# A nanobody against a heavy metal transport/detoxification protein

A histidine set between two cysteines marks the binding site on this target, a heavy metal transport/detoxification protein from Ectothiorhodospiraceae, or possibly one domain of it.

Target sequence: METVRIRIEGMSCAHCEASVREALESLPGVERVVSVSAEDDEAAVEGRPDPAMVAQRLEELGFTGMVTDD

Starting nanobody: QVQLQESGGGLVQAGGSLRLTCALSERISDKYSLGWFRQPPGKEREFVASLNLRRGSTHYTDSVKGRFTISRDNAENTLYLQMNSLKTEDTAVYYCAAGGGARGLIEAYVEYWGQGTQVTVSS

The two are predicted to dock like this:
Amino acid sequence: METVRIRIEGMSCAHCEASVREALESLPGVERVVSVSAEDDEAAVEGRPDPAMVAQRLEELGFTGMVTDD
Amino acid sequence: QVQLQESGGGLVQAGGSLRLTCALSERISDKYSLGWFRQPPGKEREFVASLNLRRGSTHYTDSVKGRFTISRDNAENTLYLQMNSLKTEDTAVYYCAAGGGARGLIEAYVEYWGQGTQVTVSS
Repeated sequence: METVRIRIEGMSCAHCEASVREALESLPGVERVVSVSAEDDEAAVEGRPDPAMVAQRLEELGFTGMVTDD
Repeated sequence: QVQLQESGGGLVQAGGSLRLTCALSERISDKYSLGWFRQPPGKEREFVASLNLRRGSTHYTDSVKGRFTISRDNAENTLYLQMNSLKTEDTAVYYCAAGGGARGLIEAYVEYWGQGTQVTVSS
């Protein structure tokens, strides 16, 4: 199972983390959400979600997200 | 816990100016945006302006662009809203807020609210 890392701007607290986790869990291609950290501006998921869909879903919540390719 | 306290509200005639001040009880992480919301009489609370602490970017609702300026003094843990060319529709209780959002403070992600200060603009 491939792990995909996501850089996310705009998360300030646990409520932001919960909203992001729920949104990522519902995306096609996401098998499991490994972590969401406002502290680190990052999330990690297992699966192969479409990077454009990830970015769009996070934008709809008011964050800026980008799948990183490192 | 961060506490927010607004001041500087009052009665002013249309065309006038006011400066609102929000004092923060302690320094806050740069992951937050700071901002202002307002609740006009009989209406829902609405976004006015925000300042992203990490990026320094500012955001304004359309009806206040060019008239209101958000700024802060990091040394004093203080947020300001300079309101110029005031109109009667600017009458509201103004709230200082801190929370999340990448492109502007989002009410659903506000973690800390002030108690509000009344601004009344008379014709």

All structures and changes in binding described here are predictions, not measurements. Numbering is sequential along each chain and follows no antibody scheme. Mutations are always in the nanobody, and each candidate is built from and compared with the template, the best design so far.

## CDR1 and CDR3 at the acidic patches

What does K31Y+R103L+Y109V do to the starting design?

Prediction: It underperforms in silico. In the template, K31 of CDR1 forms a salt bridge with target D41, while in CDR3, R103 pairs with target E59 and Y109 rests against target H15, C16 and F63. The candidate gives up those charges and the ring at 109, but cannot be placed reliably, so no single loss can be blamed.

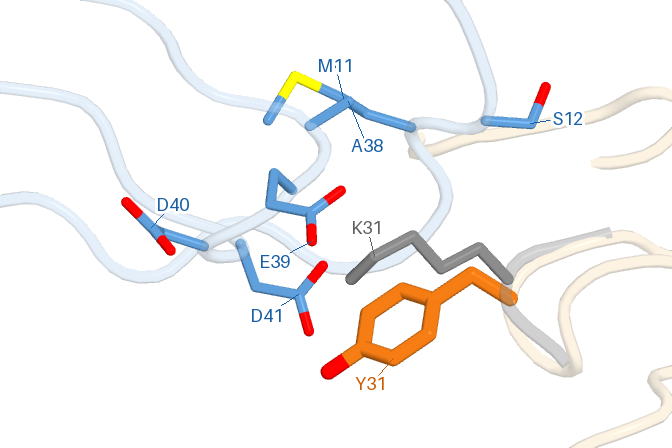
K31Y overlaid on the earlier pose near target A38, E39 and D41, with the old side chain gray, the new one orange and the target blue. Here and below, any dashes link polar atoms that lie close in one sampled model; the discussion ignores those that don't recur across predictions.

How does K31R+L105K compare?

Prediction: Binding is expected to weaken. L105 has no lasting target contact, whereas K31 also hydrogen-bonds to the backbone of target A38 and E39. Arginine keeps the charge but may fit there less neatly, though the candidate's placement is uncertain.

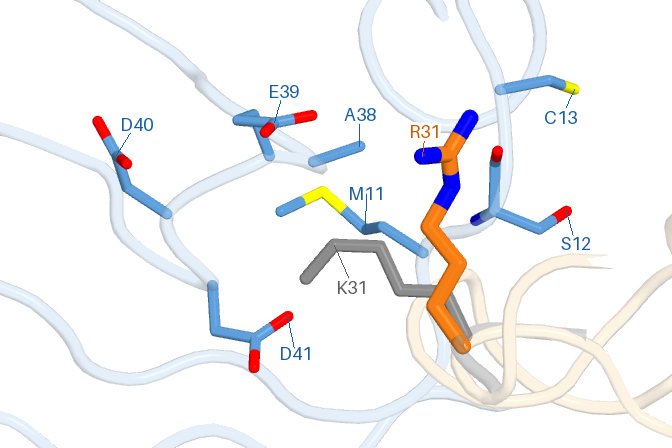
K31R overlaid on the earlier pose, beside target A38, E39 and D41.

What follows from A102G+R103H?

Prediction: The candidate comes out behind, with no dependable bound structure. Glycine removes the methyl group that A102 sets against target E9, F63 and T64. Histidine, shorter and mostly neutral, is probably a poor substitute in the salt bridge to target E59.

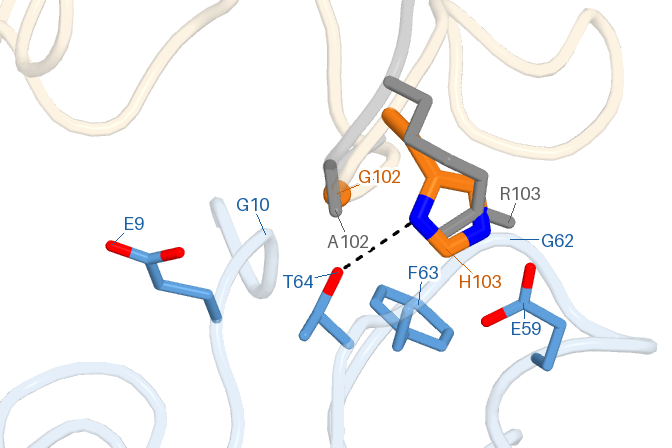
A102G+R103H with target E9, E59, F63 and T64.

## The helical face around target H15

What is the effect of A108I+Y109L?

Prediction: Modelled binding is about the same, and the template stays. L109 still lies against target C16 and F63, but lacks the tyrosine's contact with H15 and its hydrogen bond to the L61 backbone. I108 only grazes target H15, where A108 makes a backbone hydrogen bond. Covering C16 and F63 may be the main job of position 109.

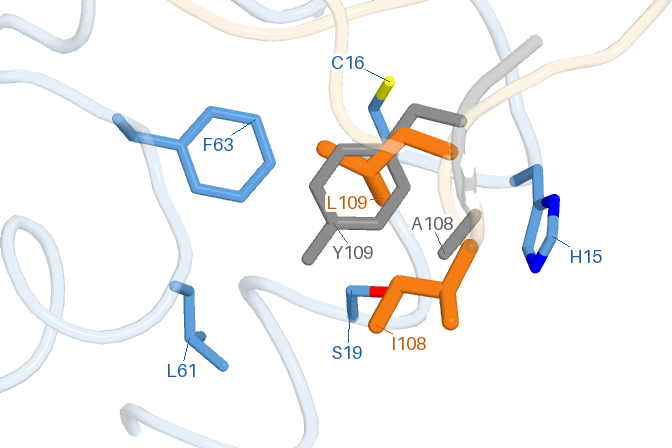
A108I+Y109L with target H15, C16, L61 and F63.

How does G99T+Y109Q fare?

Prediction: The pair is predicted to diminish binding. G99 only brushes target S12, and threonine adds bulk there, while glutamine offers target C16 and F63 a flexible polar chain in place of a ring. Either could be costly, and the model is too uncertain to separate them.

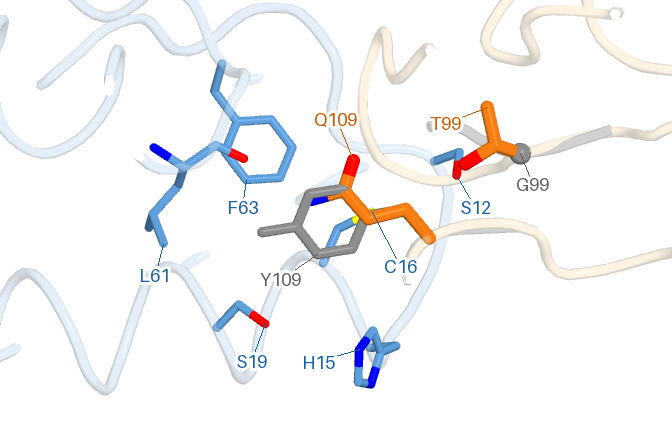
G99T+Y109Q overlaid on the earlier pose, near target S12, C16 and F63.

What happens with A102F+Y109F?

Prediction: It outperforms in silico and becomes the template. F102 keeps the alanine's contacts with target E9, F63 and T64 and its backbone bond to G62, now with a larger side chain. F109 loses the hydroxyl that bonds to target L61 and settles against C16, S19 and F63. Better nonpolar packing at either position may outweigh that loss and the loss of binder R103's bond to the target F63 backbone.

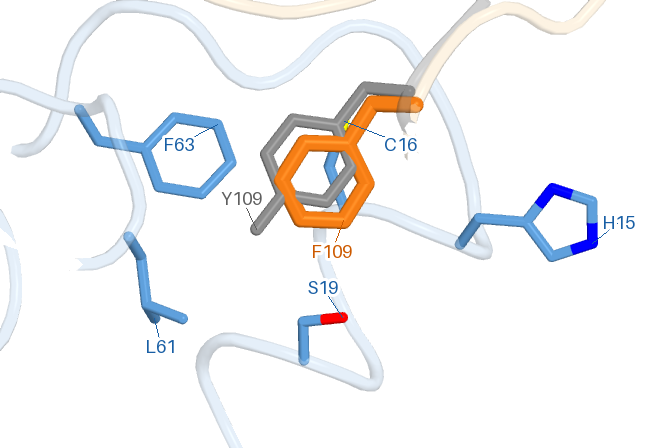
Y109F with target H15, C16, S19, L61 and F63.

## The target's loops and their flanks

On this template, what does R103P+A108I do?

Prediction: Binding is expected to be far weaker, and no clear bound structure emerges. Proline removes R103's salt bridge to target E59 and restricts the CDR3 backbone. A108 has no stable target contact in this template, so the contacts say little about its part.

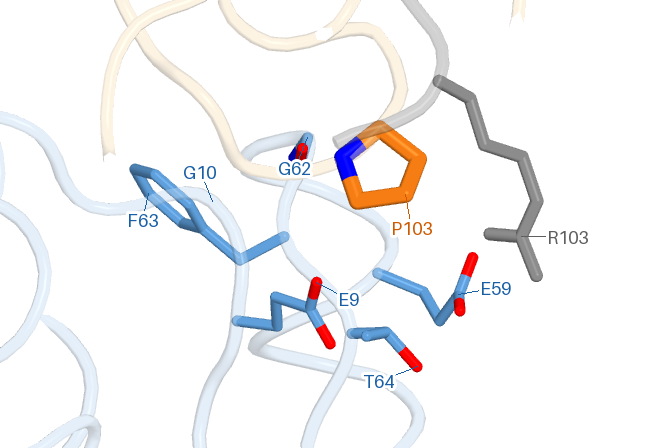
R103P overlaid on the earlier pose, near target E59, G62 and T64.

Where does Y32W+G100L+E111Q land?

Prediction: It comes out far behind. In the template, Y32 leans on target S12, the G100 backbone hydrogen-bonds to the same serine, and E111 skims target C13. Larger side chains may crowd this loop, although the candidate has no reliable placement to confirm it.

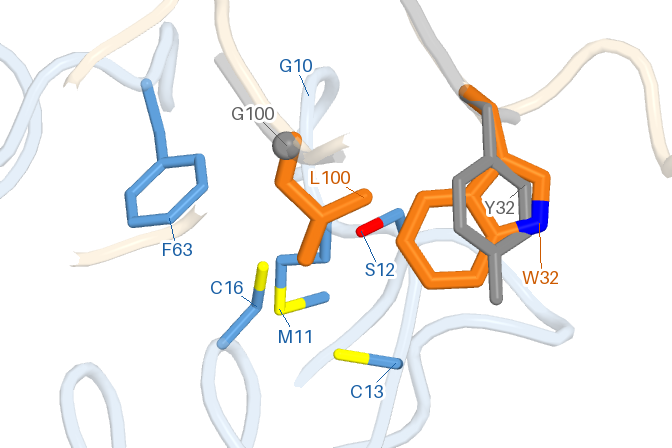
Y32W+G100L overlaid on the earlier pose, near target G10, S12 and C13.

What comes of K31G+F102Y?

Prediction: The candidate is predicted to bind much more weakly, and its position is unresolved. Glycine deletes the side chain that reaches target A38, E39 and D41, while tyrosine adds a hydroxyl to the ring beside target E9, F63 and T64. Losing the lysine is a plausible cause, but is not tested alone.

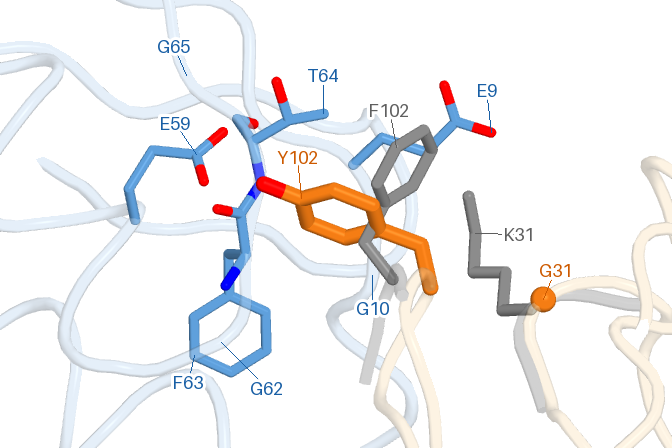
K31G+F102Y, with target E9, G62, F63 and T64 drawn.

How does A108D+F109Y perform?

Prediction: It underperforms heavily in silico, without a trustworthy bound structure. Tyrosine at 109 fits against target C16 and F63 in the starting design, so suspicion falls on the negative charge added near an acidic target. The returning hydroxyl may contribute too.

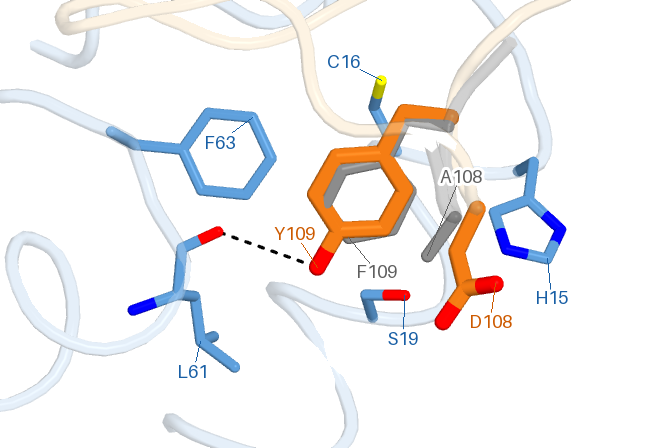
A108D+F109Y with target H15, C16, S19 and F63.

## CDR2 and the middle of CDR3

What does R54Y+R55K+R103G change?

Prediction: A much weaker binder is expected. The template's R54, R55 and R103 form salt bridges with target D41, E9 and E59 respectively, and only position 55 stays positive. Reduced charge pairing could explain the result, though the new contacts cannot be read with confidence.

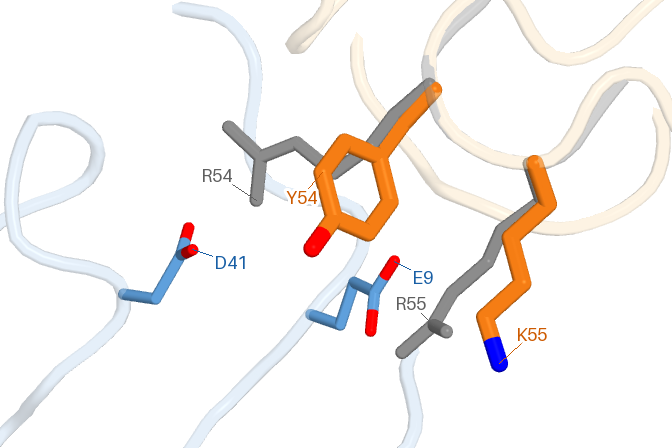
R54Y+R55K overlaid on the earlier pose, near target E9 and D41.

What is the outcome of R103P+G104T+A108I?

Prediction: It comes out ahead and is carried forward. P103 gives up the salt bridge to target E59 and only brushes T64, while I108 grazes target H15. Binder F102 loses contact with target F63, but its backbone gains hydrogen bonding to T64.

Only G104T separates this candidate from R103P+A108I, so threonine makes the difference in this setting. It has no steady contact with the target and may act by shaping the loop around the proline.

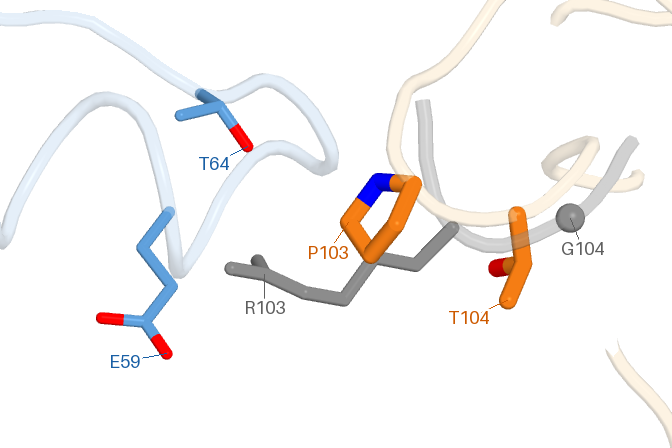
R103P+G104T with target E59 and T64.

How does R55Y+I106V compare?

Prediction: This candidate is predicted to bind more tightly and takes over as the template. Y55 replaces a salt bridge to target E9 with a hydrogen bond and packing against it. Binder R54 now pairs with E9 as well as D41, despite approaching the like charge of target R7. V106 covers target G62 just as isoleucine does, which points toward CDR2 as the source of the gain without proving it.

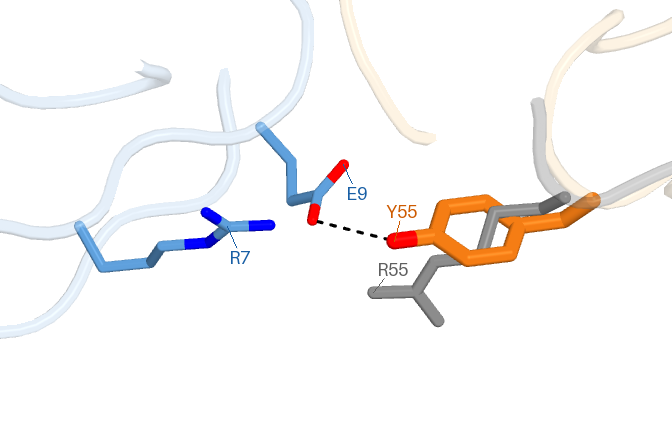
R55Y with target R7 and E9.

## Around target S12 and the neighbouring strands

What happens with K31Y+G100F?

Prediction: Modelled binding falls sharply, and the candidate finds no definite position. Tyrosine cannot supply the lysine's salt bridge to target D41, and phenylalanine may obstruct the close approach of the G100 backbone to target S12.

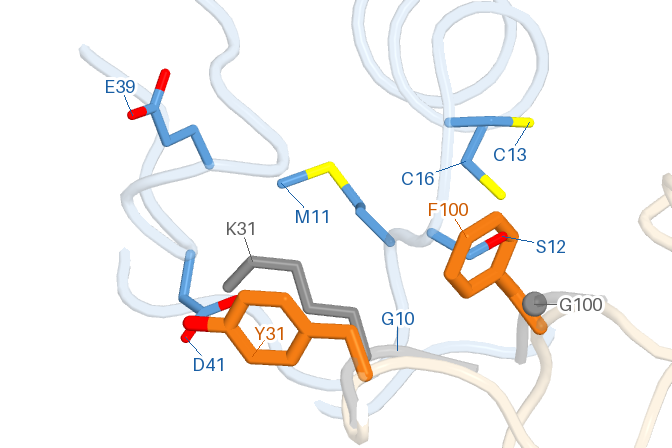
K31Y+G100F overlaid on the earlier pose, near target S12, E39 and D41.

What is the effect of Y32H+F109H?

Prediction: It comes out roughly level, so the template is kept. H32 touches target S12 as tyrosine does. H109 retains target C16 and F63, trading packing against H15, S19 and L61 for a hydrogen bond to the L61 backbone. Binder E111 gains a bond to target S12, while the backbone-to-backbone bond of F102 with target T64 and the I108 bond to target H15 are lost. These changes appear to cancel.

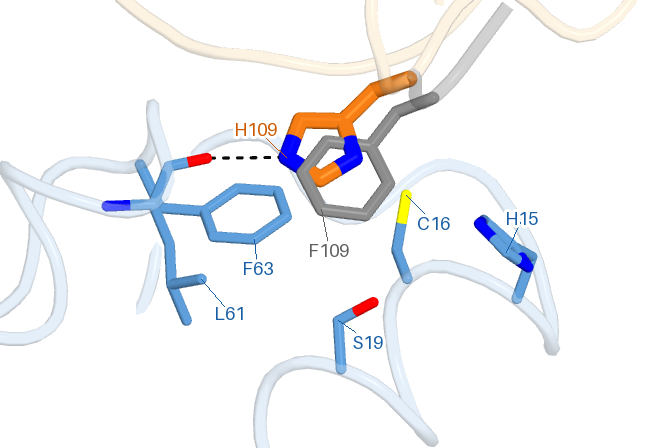
F109H with target H15, C16, S19, L61 and F63.

How does F102L+F109L+E111M fare?

Prediction: It falls far behind in silico, with no reliable placement. The rings against target E9 and T64 and against the helical face are both removed, and the glutamate beside target C13 is replaced. Leucine at 109 is tolerated in A108I+Y109L, so the other mutations, or the combination, may matter more.

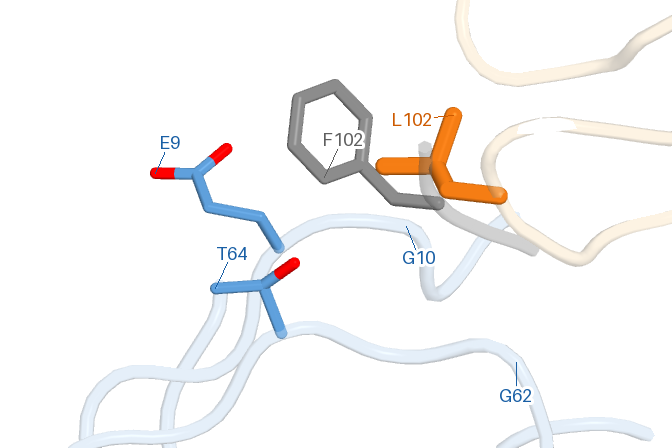
F102L with target E9, G10, G62 and T64.

What follows from R54V+F102L?

Prediction: The pair is predicted to diminish binding greatly. Valine cannot make R54's salt bridges to target E9 and D41, and leucine offers target E9 and T64 less flat surface than phenylalanine. The bound structure is uncertain, and either loss could be responsible.

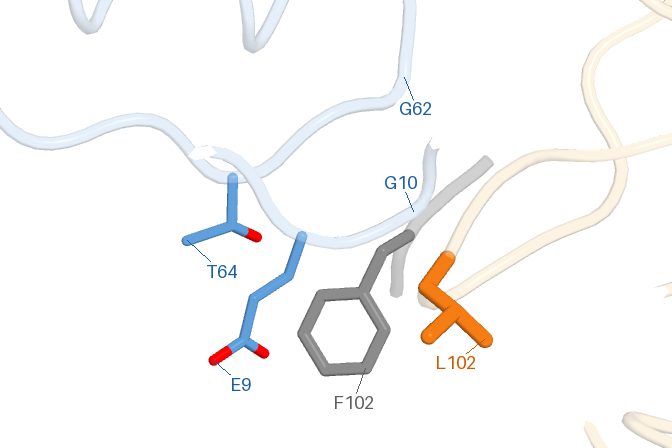
F102L beside target E9, G62 and T64.

Where does K31R+Y55R+F102G land?

Prediction: It is expected to be a far weaker binder and cannot be positioned with confidence. The rings that Y55 and F102 set against target E9 disappear, and a bulkier cation replaces the lysine facing target D41. Arginine at 55 is accommodated in earlier templates, making the other mutations likelier causes of so large a drop.

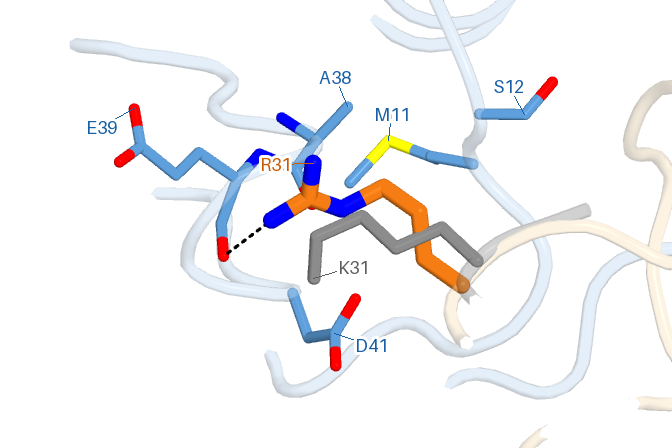
K31R with target A38, E39 and D41.

## The whole interface

The best design is the template produced by R55Y+I106V. It carries R55Y+A102F+R103P+G104T+I106V+A108I+Y109F, has a confidently modelled interface, and is predicted to bind far more tightly than the start.

Final sequence: QVQLQESGGGLVQAGGSLRLTCALSERISDKYSLGWFRQPPGKEREFVASLNLRYGSTHYTDSVKGRFTISRDNAENTLYLQMNSLKTEDTAVYYCAAGGGFPTLVEIFVEYWGQGTQVTVSS

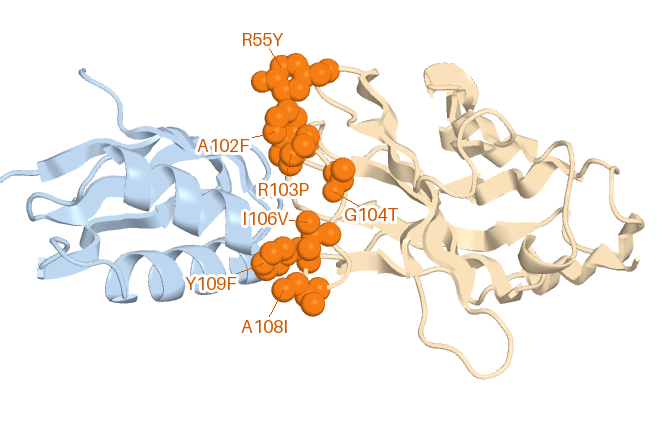
The final complex, with the target pale blue, the binder pale orange and the side chains that differ from the start as orange spheres.

Against the target's acidic side, the predictions favor lysine at binder position 31 for A38, E39 and D41, arginine at 54 for E9 and D41, and tyrosine at 55 against E9. In CDR3, they favor glycines at 100 and 101, whose backbones bond to target S12 and G10, and phenylalanine at 102, whose backbone pairs with target G62 and T64. Position 109 needs to cover target C16 and F63: the best design uses phenylalanine, and candidates with leucine or histidine can hold level. Proline at 103 is favored only alongside threonine at 104.

The predictions argue against replacing K31 or R54, adding bulk at 100, shrinking 102 or placing an acid at 108. Each of those warnings rests on candidates that carry other mutations as well.